User: The target is a receptor L-domain-containing protein from Emiliania huxleyi, possibly just one domain of it: MQVRGNTNLASLAMPNLSDLYGYIDVHNNAKLASLTMNNLFLVDGGIISVLDNPNLASLTMPSLGGGSWWNIIVDPKPATCNVGLYTC
The starting binder is a nanobody of 118 residues: EVQLVESGGGLVQPGGSLRLSCTASGMVSNINAMGWYRQAPGNQRELAATIRVGRPPRYADSVKGRFTISRDKNTVYLQMNSLKPEDTAVYYCHLLQRISPDYPEHYWGQGTQVTVSS

Co-folded model of the target and the binder:
Amino acid sequence: MQVRGNTNLASLAMPNLSDLYGYIDVHNNAKLASLTMNNLFLVDGGIISVLDNPNLASLTMPSLGGGSWWNIIVDPKPATCNVGLYTC
Amino acid sequence: EVQLVESGGGLVQPGGSLRLSCTASGMVSNINAMGWYRQAPGNQRELAATIRVGRPPRYADSVKGRFTISRDKNTVYLQMNSLKPEDTAVYYCHLLQRISPDYPEHYWGQGTQVTVSS
Repeated sequence: MQVRGNTNLASLAMPNLSDLYGYIDVHNNAKLASLTMNNLFLVDGGIISVLDNPNLASLTMPSLGGGSWWNIIVDPKPATCNVGLYTC
Repeated sequence: EVQLVESGGGLVQPGGSLRLSCTASGMVSNINAMGWYRQAPGNQRELAATIRVGRPPRYADSVKGRFTISRDKNTVYLQMNSLKPEDTAVYYCHLLQRISPDYPEHYWGQGTQVTVSS
């Protein structure tokens, strides 16, 4: 899943996503202030990339438990960053 | 508050078996997941096995076929068979519960050492 280059997107929520077997790429969203995935627990064989969102203030994945083979990359780091098991 | 009490770690030879257990007590509410994470020296804590409400158990690829997770109410177990030196780590019990859909809480046990050495 890719969310890239959106000039007007202010917030993104995926409340029903619980298992990720691929990639999330949230990149270059100029006005994105909030990204939320409250039920995301399992990330298996994939990467969560949250890169170059200059106004991102909040990243929230509070249920995140990780997986056997995965990574998360967040840069720049938002002031509020709750990624469950992982630290920003 | 929730407390997780772990037991069953120890020293074992390669090929041996251990059984870990962990009991949740205190303000236990709507348990969404219980499981086991492990951390070897110099490494990050990683998922070994987890069991979620309404889903089949999930295992790290490195332990599939050797480890079996099960849960009975507030107690989670990890049967570890065919142990290898690479399984040497501190094993942490994990609990995820939900006070509400917007308020998940993660809890950790104190850790129990598993050492696989000849």
Where do they meet?

Reply: The site is made of target loops. Binder CDR2 faces target Ser18, Asp19, Leu42 and Asp44, while CDR3 reaches Asn39, Pro62 and Ser63. Both loops touch target Phe41, and the binder's framework meets Gly65, Gly67 and Leu85. Numbering is sequential along each chain, without an antibody scheme.

All structures and outcomes here come from comparing computer predictions, not from measurements. Each variant is made from, and judged against, the best design so far, called the template.

User: What does Arg58Tyr do in the binder's CDR2?

Reply: This variant is expected to be a much stronger binder, and it becomes the template. Arg58 lies against target Leu42 and forms a salt bridge with Asp44. Tyrosine gives up the charge but packs against Leu42, Asp44 and Gly67, and hydrogen-bonds to Asp44 and to the side chain and backbone of Ser68. Binder Asp61 also gains a backbone hydrogen bond to Ser68, though binder Leu47 leaves Gly67. A broad ring probably covers this patch better than a flexible chain.

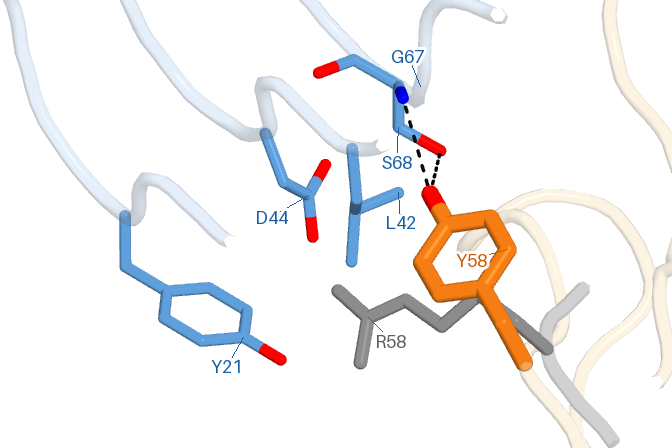
Arg58Tyr, with the old side chain gray, the new one orange, and target Tyr21, Leu42, Asp44, Gly67 and Ser68 blue. In every panel, a dashed line is a polar contact in that particular model; some don't hold up in repeat predictions, and the text doesn't count them.

User: What about Arg55Lys, in the same loop?

Reply: Predicted affinity is essentially unchanged, so the template stays. Lysine preserves the arginine's salt bridge with target Asp19 and adds a hydrogen bond to Ser18, while binder His94 loses touch with target Leu85. Either positive side chain seems to serve.

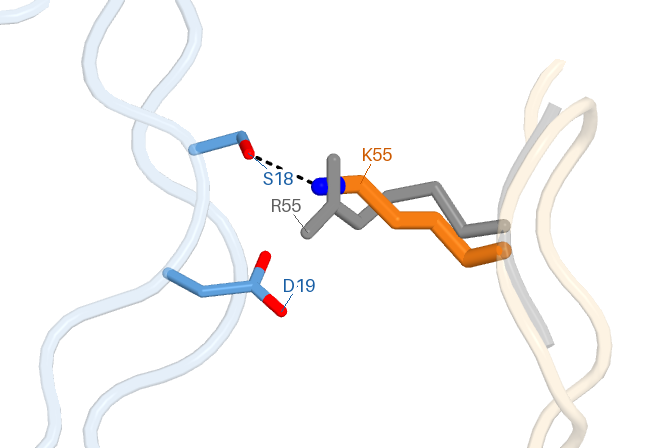
Arg55Lys beside target Ser18 and Asp19.

User: And Arg55Gly together with Tyr58Phe?

Reply: The pair is expected to hurt. Glycine has no side chain to pair with target Asp19. Phenylalanine still covers target Leu42, Asp44 and Gly67, but without the hydroxyl it makes no hydrogen bonds to Asp44 or Ser68. Either loss could be responsible.

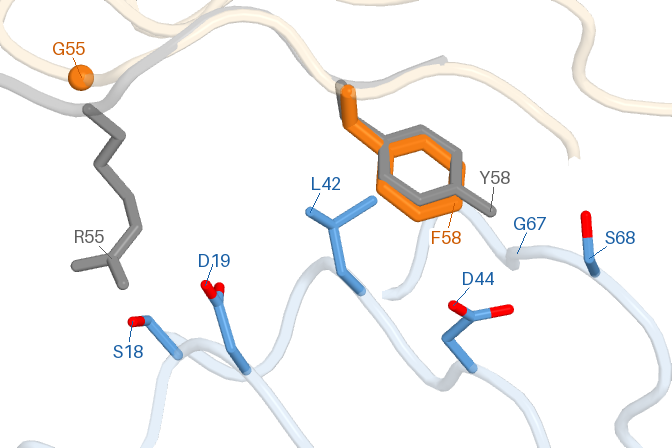
Arg55Gly and Tyr58Phe with target Ser18, Asp19, Leu42, Asp44, Gly67 and Ser68.

User: How does Thr50Asn with Tyr58Glu fare?

Reply: It is expected to reduce affinity sharply. The variant has no reliable docked position, so its contacts are unknown. In the template, Thr50 of CDR2 rests on target Phe41. Asparagine is more polar, and glutamate would replace the ring at 58 with a negative charge near target Asp44. Both are plausible liabilities.

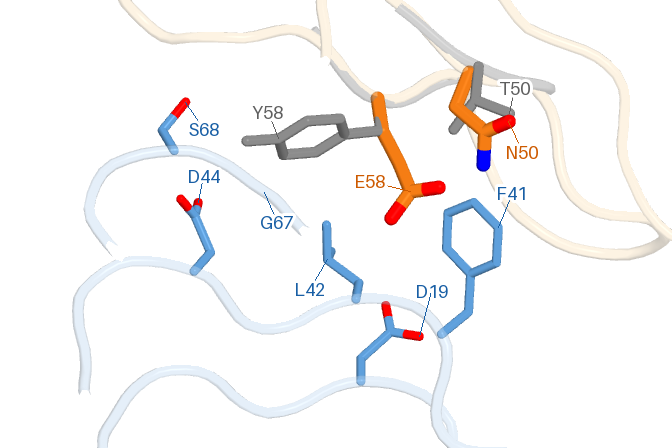
Thr50Asn and Tyr58Glu laid onto the template's pose, near target Phe41, Leu42, Asp44 and Ser68.

User: What happens with Arg52Ser alone?

Reply: A far weaker binder is expected, with no trustworthy pose. Arg52 does two jobs in CDR2, forming a salt bridge with target Asp19 and packing against Phe41. Serine is short and neutral, so it probably manages neither.

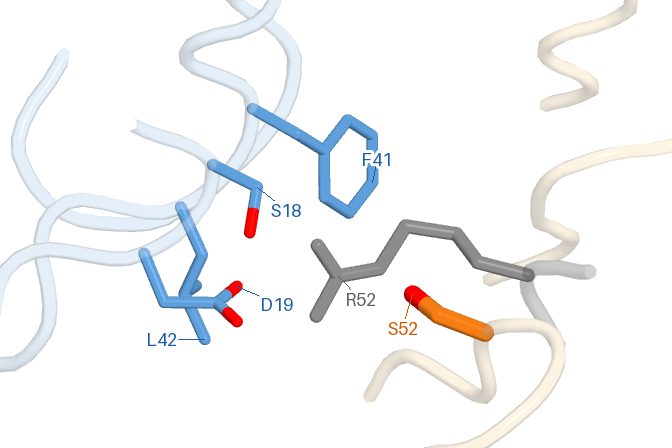
Arg52Ser with target Ser18, Asp19, Phe41 and Leu42.

User: Suppose Thr50Tyr is combined with Arg52Ala?

Reply: This is expected to hurt badly, and the binder's placement is again uncertain. Both original residues touch target Phe41. Alanine cannot supply the salt bridge to Asp19, and tyrosine may be too bulky for threonine's space. Since replacing Arg52 with serine is already costly, this says little about Tyr50 itself.

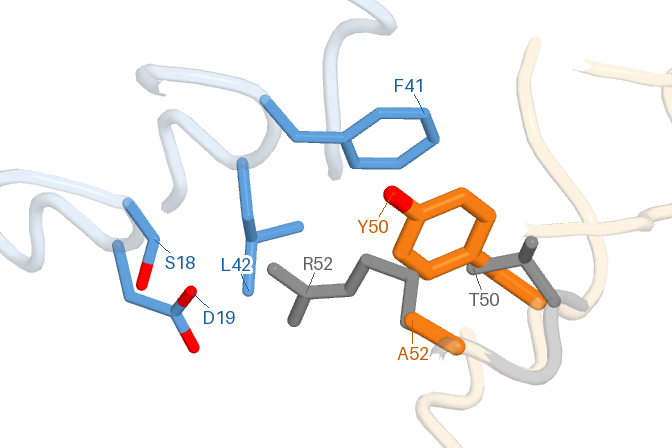
Thr50Tyr and Arg52Ala laid onto the template's pose, near target Ser18, Asp19, Phe41 and Leu42.

User: What about threonine at two positions, Arg55Thr and Tyr58Thr?

Reply: Affinity is expected to fall steeply, and no convincing complex emerges. The changes remove both a charge that pairs with target Asp19 and the ring that spans Leu42, Asp44 and Gly67. Threonine has a hydroxyl, but probably lacks the reach for either role.

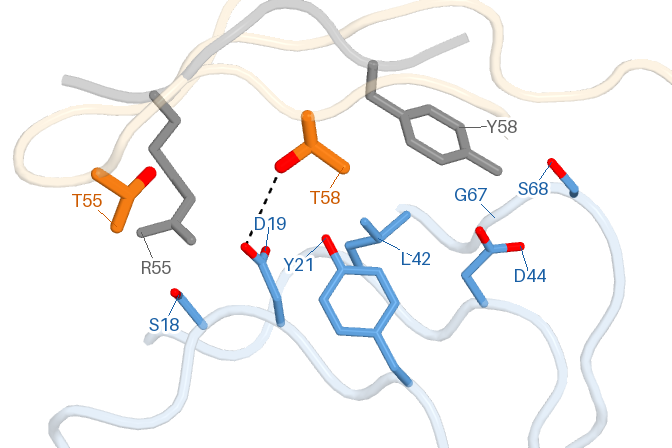
Arg55Thr and Tyr58Thr with target Asp19, Leu42, Asp44, Gly67 and Ser68.

User: In CDR3, what do Leu96Trp and Arg98Val do?

Reply: Together they are expected to make a much weaker binder. Tryptophan touches target Phe41 and Ser63, as leucine does. Valine, however, makes no lasting contact, whereas Arg98 hydrogen-bonds to target Asn39, Ser63 and the Asn38 backbone. Binder His106 also loses its hold on target Pro62 and Leu85, though it gains a hydrogen bond to Ser63. The missing arginine bonds may matter, but so may tryptophan's bulk.

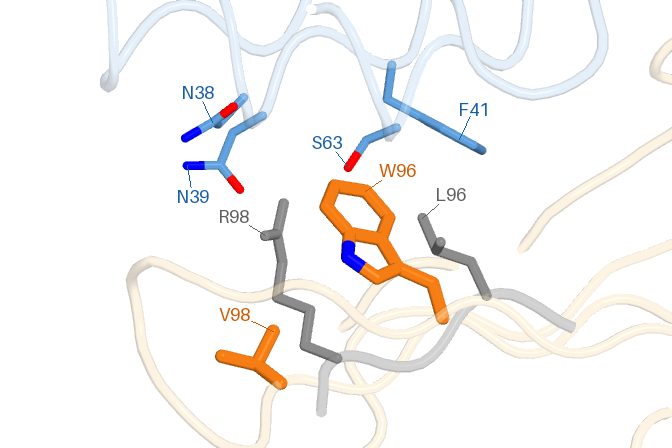
Leu96Trp and Arg98Val with target Asn38, Asn39, Phe41 and Ser63.

User: And Leu96Ser with His106Val?

Reply: These changes are expected to reduce affinity greatly. Leu96 packs on target Phe41 and Ser63, while His106, also in CDR3, hydrogen-bonds to the Pro62 backbone and rests against Ser63 and Leu85. Neither smaller replacement stays in contact with the target, and binder Arg98 loses its bond to Ser63. The loop appears less well seated, though the blame cannot be divided.

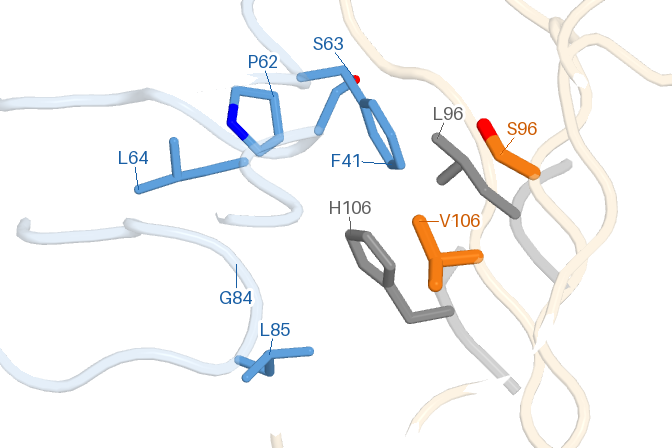
Leu96Ser and His106Val with target Phe41, Pro62, Ser63 and Leu85.

User: What does His106Lys do by itself?

Reply: It is expected to hurt a great deal. Lysine retains the hydrogen bond to the target's Pro62 backbone but loses the packing against Ser63 and Leu85. A new bond from binder Asp61 to target Trp69 does not compensate. This suggests that histidine's flat ring matters beyond its ability to donate a hydrogen bond.

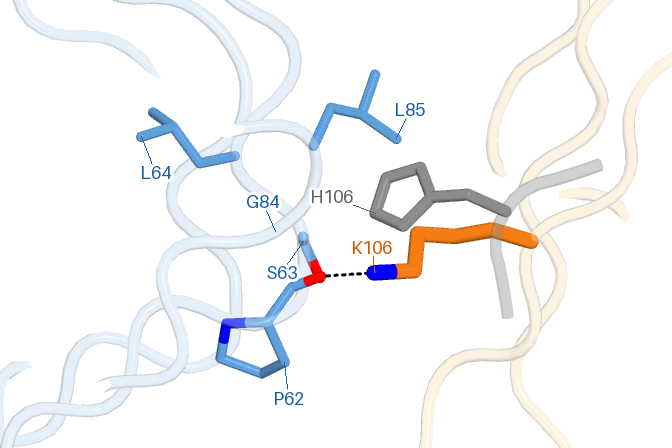
His106Lys with target Pro62, Ser63, Leu64, Gly84 and Leu85.

User: How about Arg98Asn plus His106Met?

Reply: The expected result is a far weaker binder. Asparagine only grazes target Asn39, in place of arginine's hydrogen bonds. Methionine touches target Phe41 instead of Pro62, Ser63 and Leu85. Binder Asp102 and Pro104 pick up contacts with target Asn38, but these apparently cannot replace what the two original side chains provide.

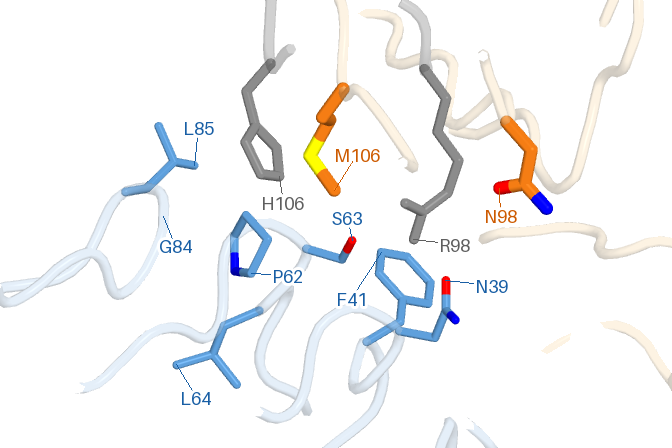
Arg98Asn and His106Met with target Asn39, Phe41, Pro62, Ser63 and Leu85.

User: What is the effect of Leu96Ile?

Reply: It is expected to reduce affinity. Isoleucine still packs on target Phe41 but no longer meets Ser63, while binder Leu47 gains contact with Phe41. The two side chains are equally large and similarly hydrophobic, so branching closer to the backbone probably fits less well here.

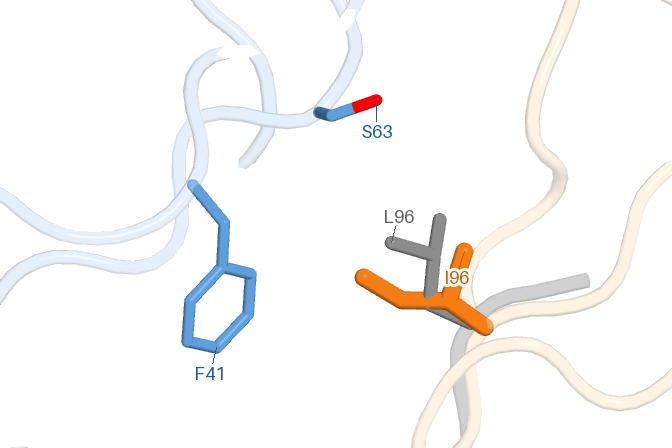
Leu96Ile with target Phe41 and Ser63.

User: Back in CDR2, what about Arg55Ile?

Reply: This variant is expected to be a weaker binder. Isoleucine merely brushes target Asp19, and the salt bridge disappears. Given that lysine is tolerated, positive charge looks like the useful property at 55.

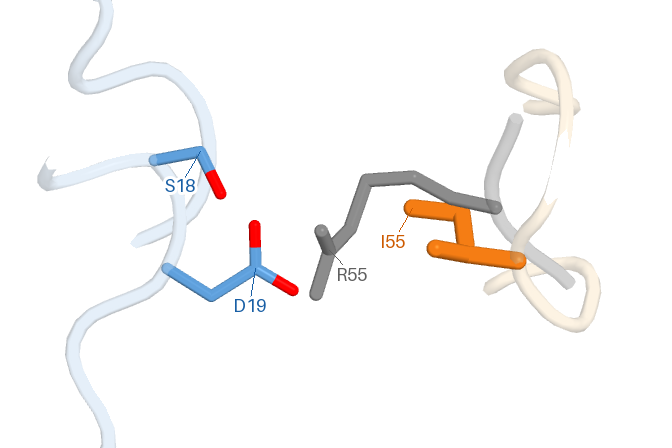
Arg55Ile beside target Ser18 and Asp19.

User: And Arg52Ile with Asp102Asn?

Reply: A large drop in affinity is expected. Isoleucine keeps the packing on target Phe41 but loses the salt bridge to Asp19. In CDR3, asparagine hydrogen-bonds to target Asn38 just as aspartate does. Elsewhere, binder Tyr37 stops packing on target Gly65. The lost charge at 52 is the likeliest cause and would fit the serine result, although this pair does not isolate it.

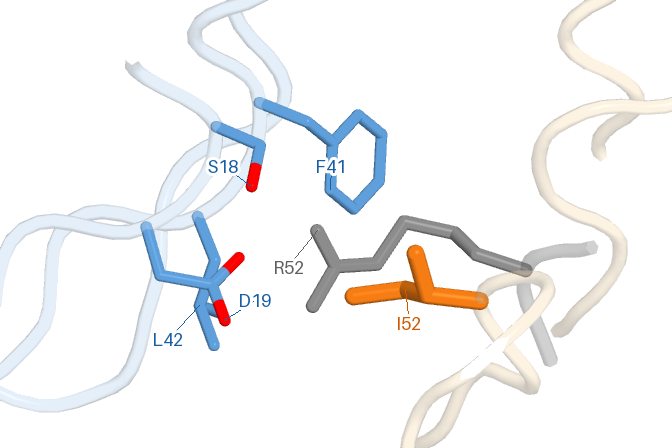
Arg52Ile with target Ser18, Asp19, Phe41 and Leu42.

User: What do Tyr58Trp and Tyr59Gly do together?

Reply: They are expected to enhance affinity, and this variant becomes the template. Tryptophan keeps the packing on target Leu42, Asp44 and Gly67 and the hydrogen bond to Asp44, but drops the bonds to Ser68. Position 59 has no steady target contact before or after. Binder Asp61 gains a hydrogen bond to target Trp69, while binder His94 leaves Leu85. These contacts do not clearly explain the gain, which might come from the larger ring, a more flexible backbone, or both.

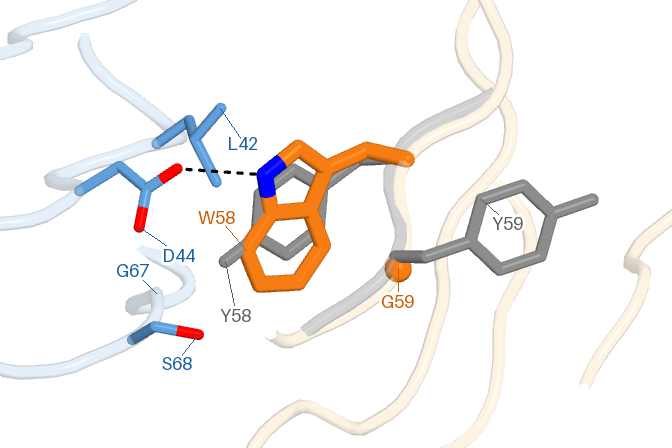
Tyr58Trp and Tyr59Gly with target Leu42, Asp44, Gly67 and Ser68.

User: From that template, what about Trp58Leu?

Reply: It is expected to hurt severely, leaving no dependable pose. Leucine is hydrophobic, but it lacks both the broad face that tryptophan lays across target Leu42 and Gly67 and a donor for Asp44. Hydrophobicity alone seems insufficient.

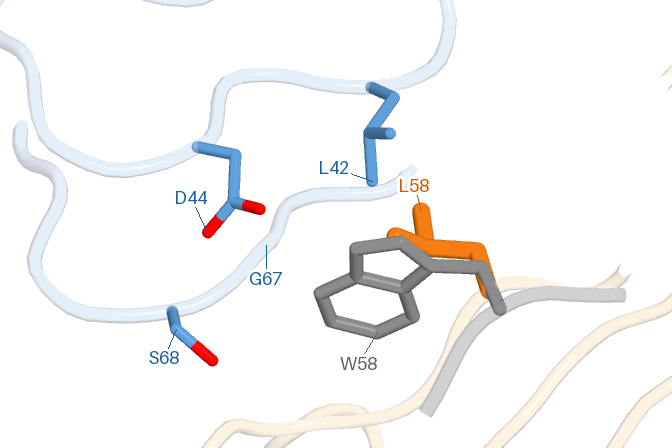
Trp58Leu laid onto the template's pose, near target Leu42, Asp44, Gly67 and Ser68.

User: And Trp58Thr?

Reply: This too is expected to be a much weaker binder, and its docking is unresolved. Threonine can donate a hydrogen bond, but is probably too short to reach target Asp44 or cover Leu42 and Gly67. Along with leucine, it points to a need for a large side chain.

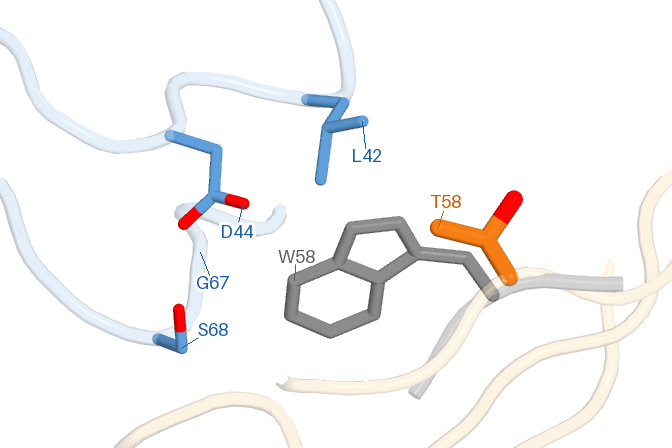
Trp58Thr with target Leu42, Asp44, Gly67 and Ser68.

User: What does Pro101His do in CDR3?

Reply: It is expected to make little difference, so the template stays. Proline and histidine both just skim target Asn38, which suggests a position at the rim of the interface. Binder Arg55 gains a hydrogen bond to target Ser18, with no evident benefit.

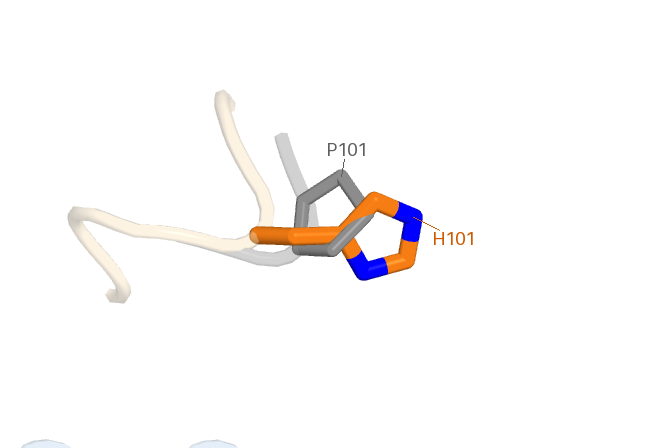
Pro101His, with no target residue close enough to be drawn.

User: Which design comes out best overall?

Reply: The one carrying Arg58Trp and Tyr59Gly relative to the start. It is expected to be a much stronger binder than the starting nanobody, and its interface is predicted with confidence, although whether it really binds is unknown.

Its sequence is: EVQLVESGGGLVQPGGSLRLSCTASGMVSNINAMGWYRQAPGNQRELAATIRVGRPPWGADSVKGRFTISRDKNTVYLQMNSLKPEDTAVYYCHLLQRISPDYPEHYWGQGTQVTVSS

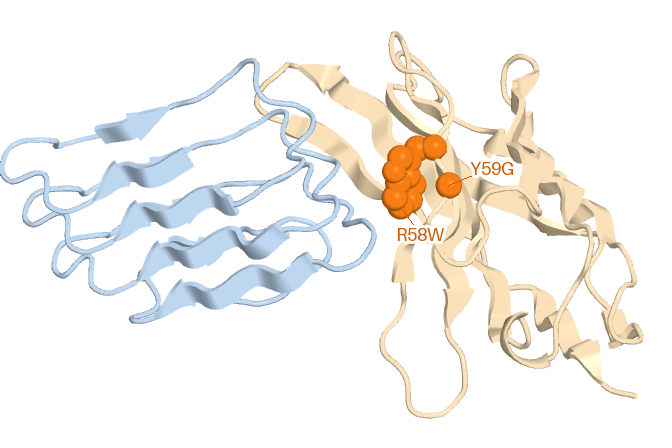
The final complex, with the target pale blue, the binder pale orange, and side chains that differ from the start as orange spheres.

User: So what does this target want from a binder?

Reply: The predictions favor a large aromatic side chain at binder position 58 that covers target Leu42 and Gly67 and donates a hydrogen bond to Asp44. Tyrosine does this, and tryptophan does better when accompanied by Gly59. They also favor positive charge facing target Asp19, with arginine at 52 and arginine or lysine at 55.

In CDR3, they favor Leu96 against target Phe41 and the His106 ring against Pro62, Ser63 and Leu85. Arg98, bonding to Asn39 and Ser63, looks worth keeping, though it is only ever changed alongside another residue. Binder Leu47, Thr50 and His94 complete the packing around Phe41, and framework Tyr37 and Trp108 cover Leu85, but their individual contributions are untested. Position 101 tolerates histidine.

The changes to avoid, on these predictions, are smaller nonaromatic residues at 58, neutral residues at 52 or 55, isoleucine at 96, and giving up the ring at 106.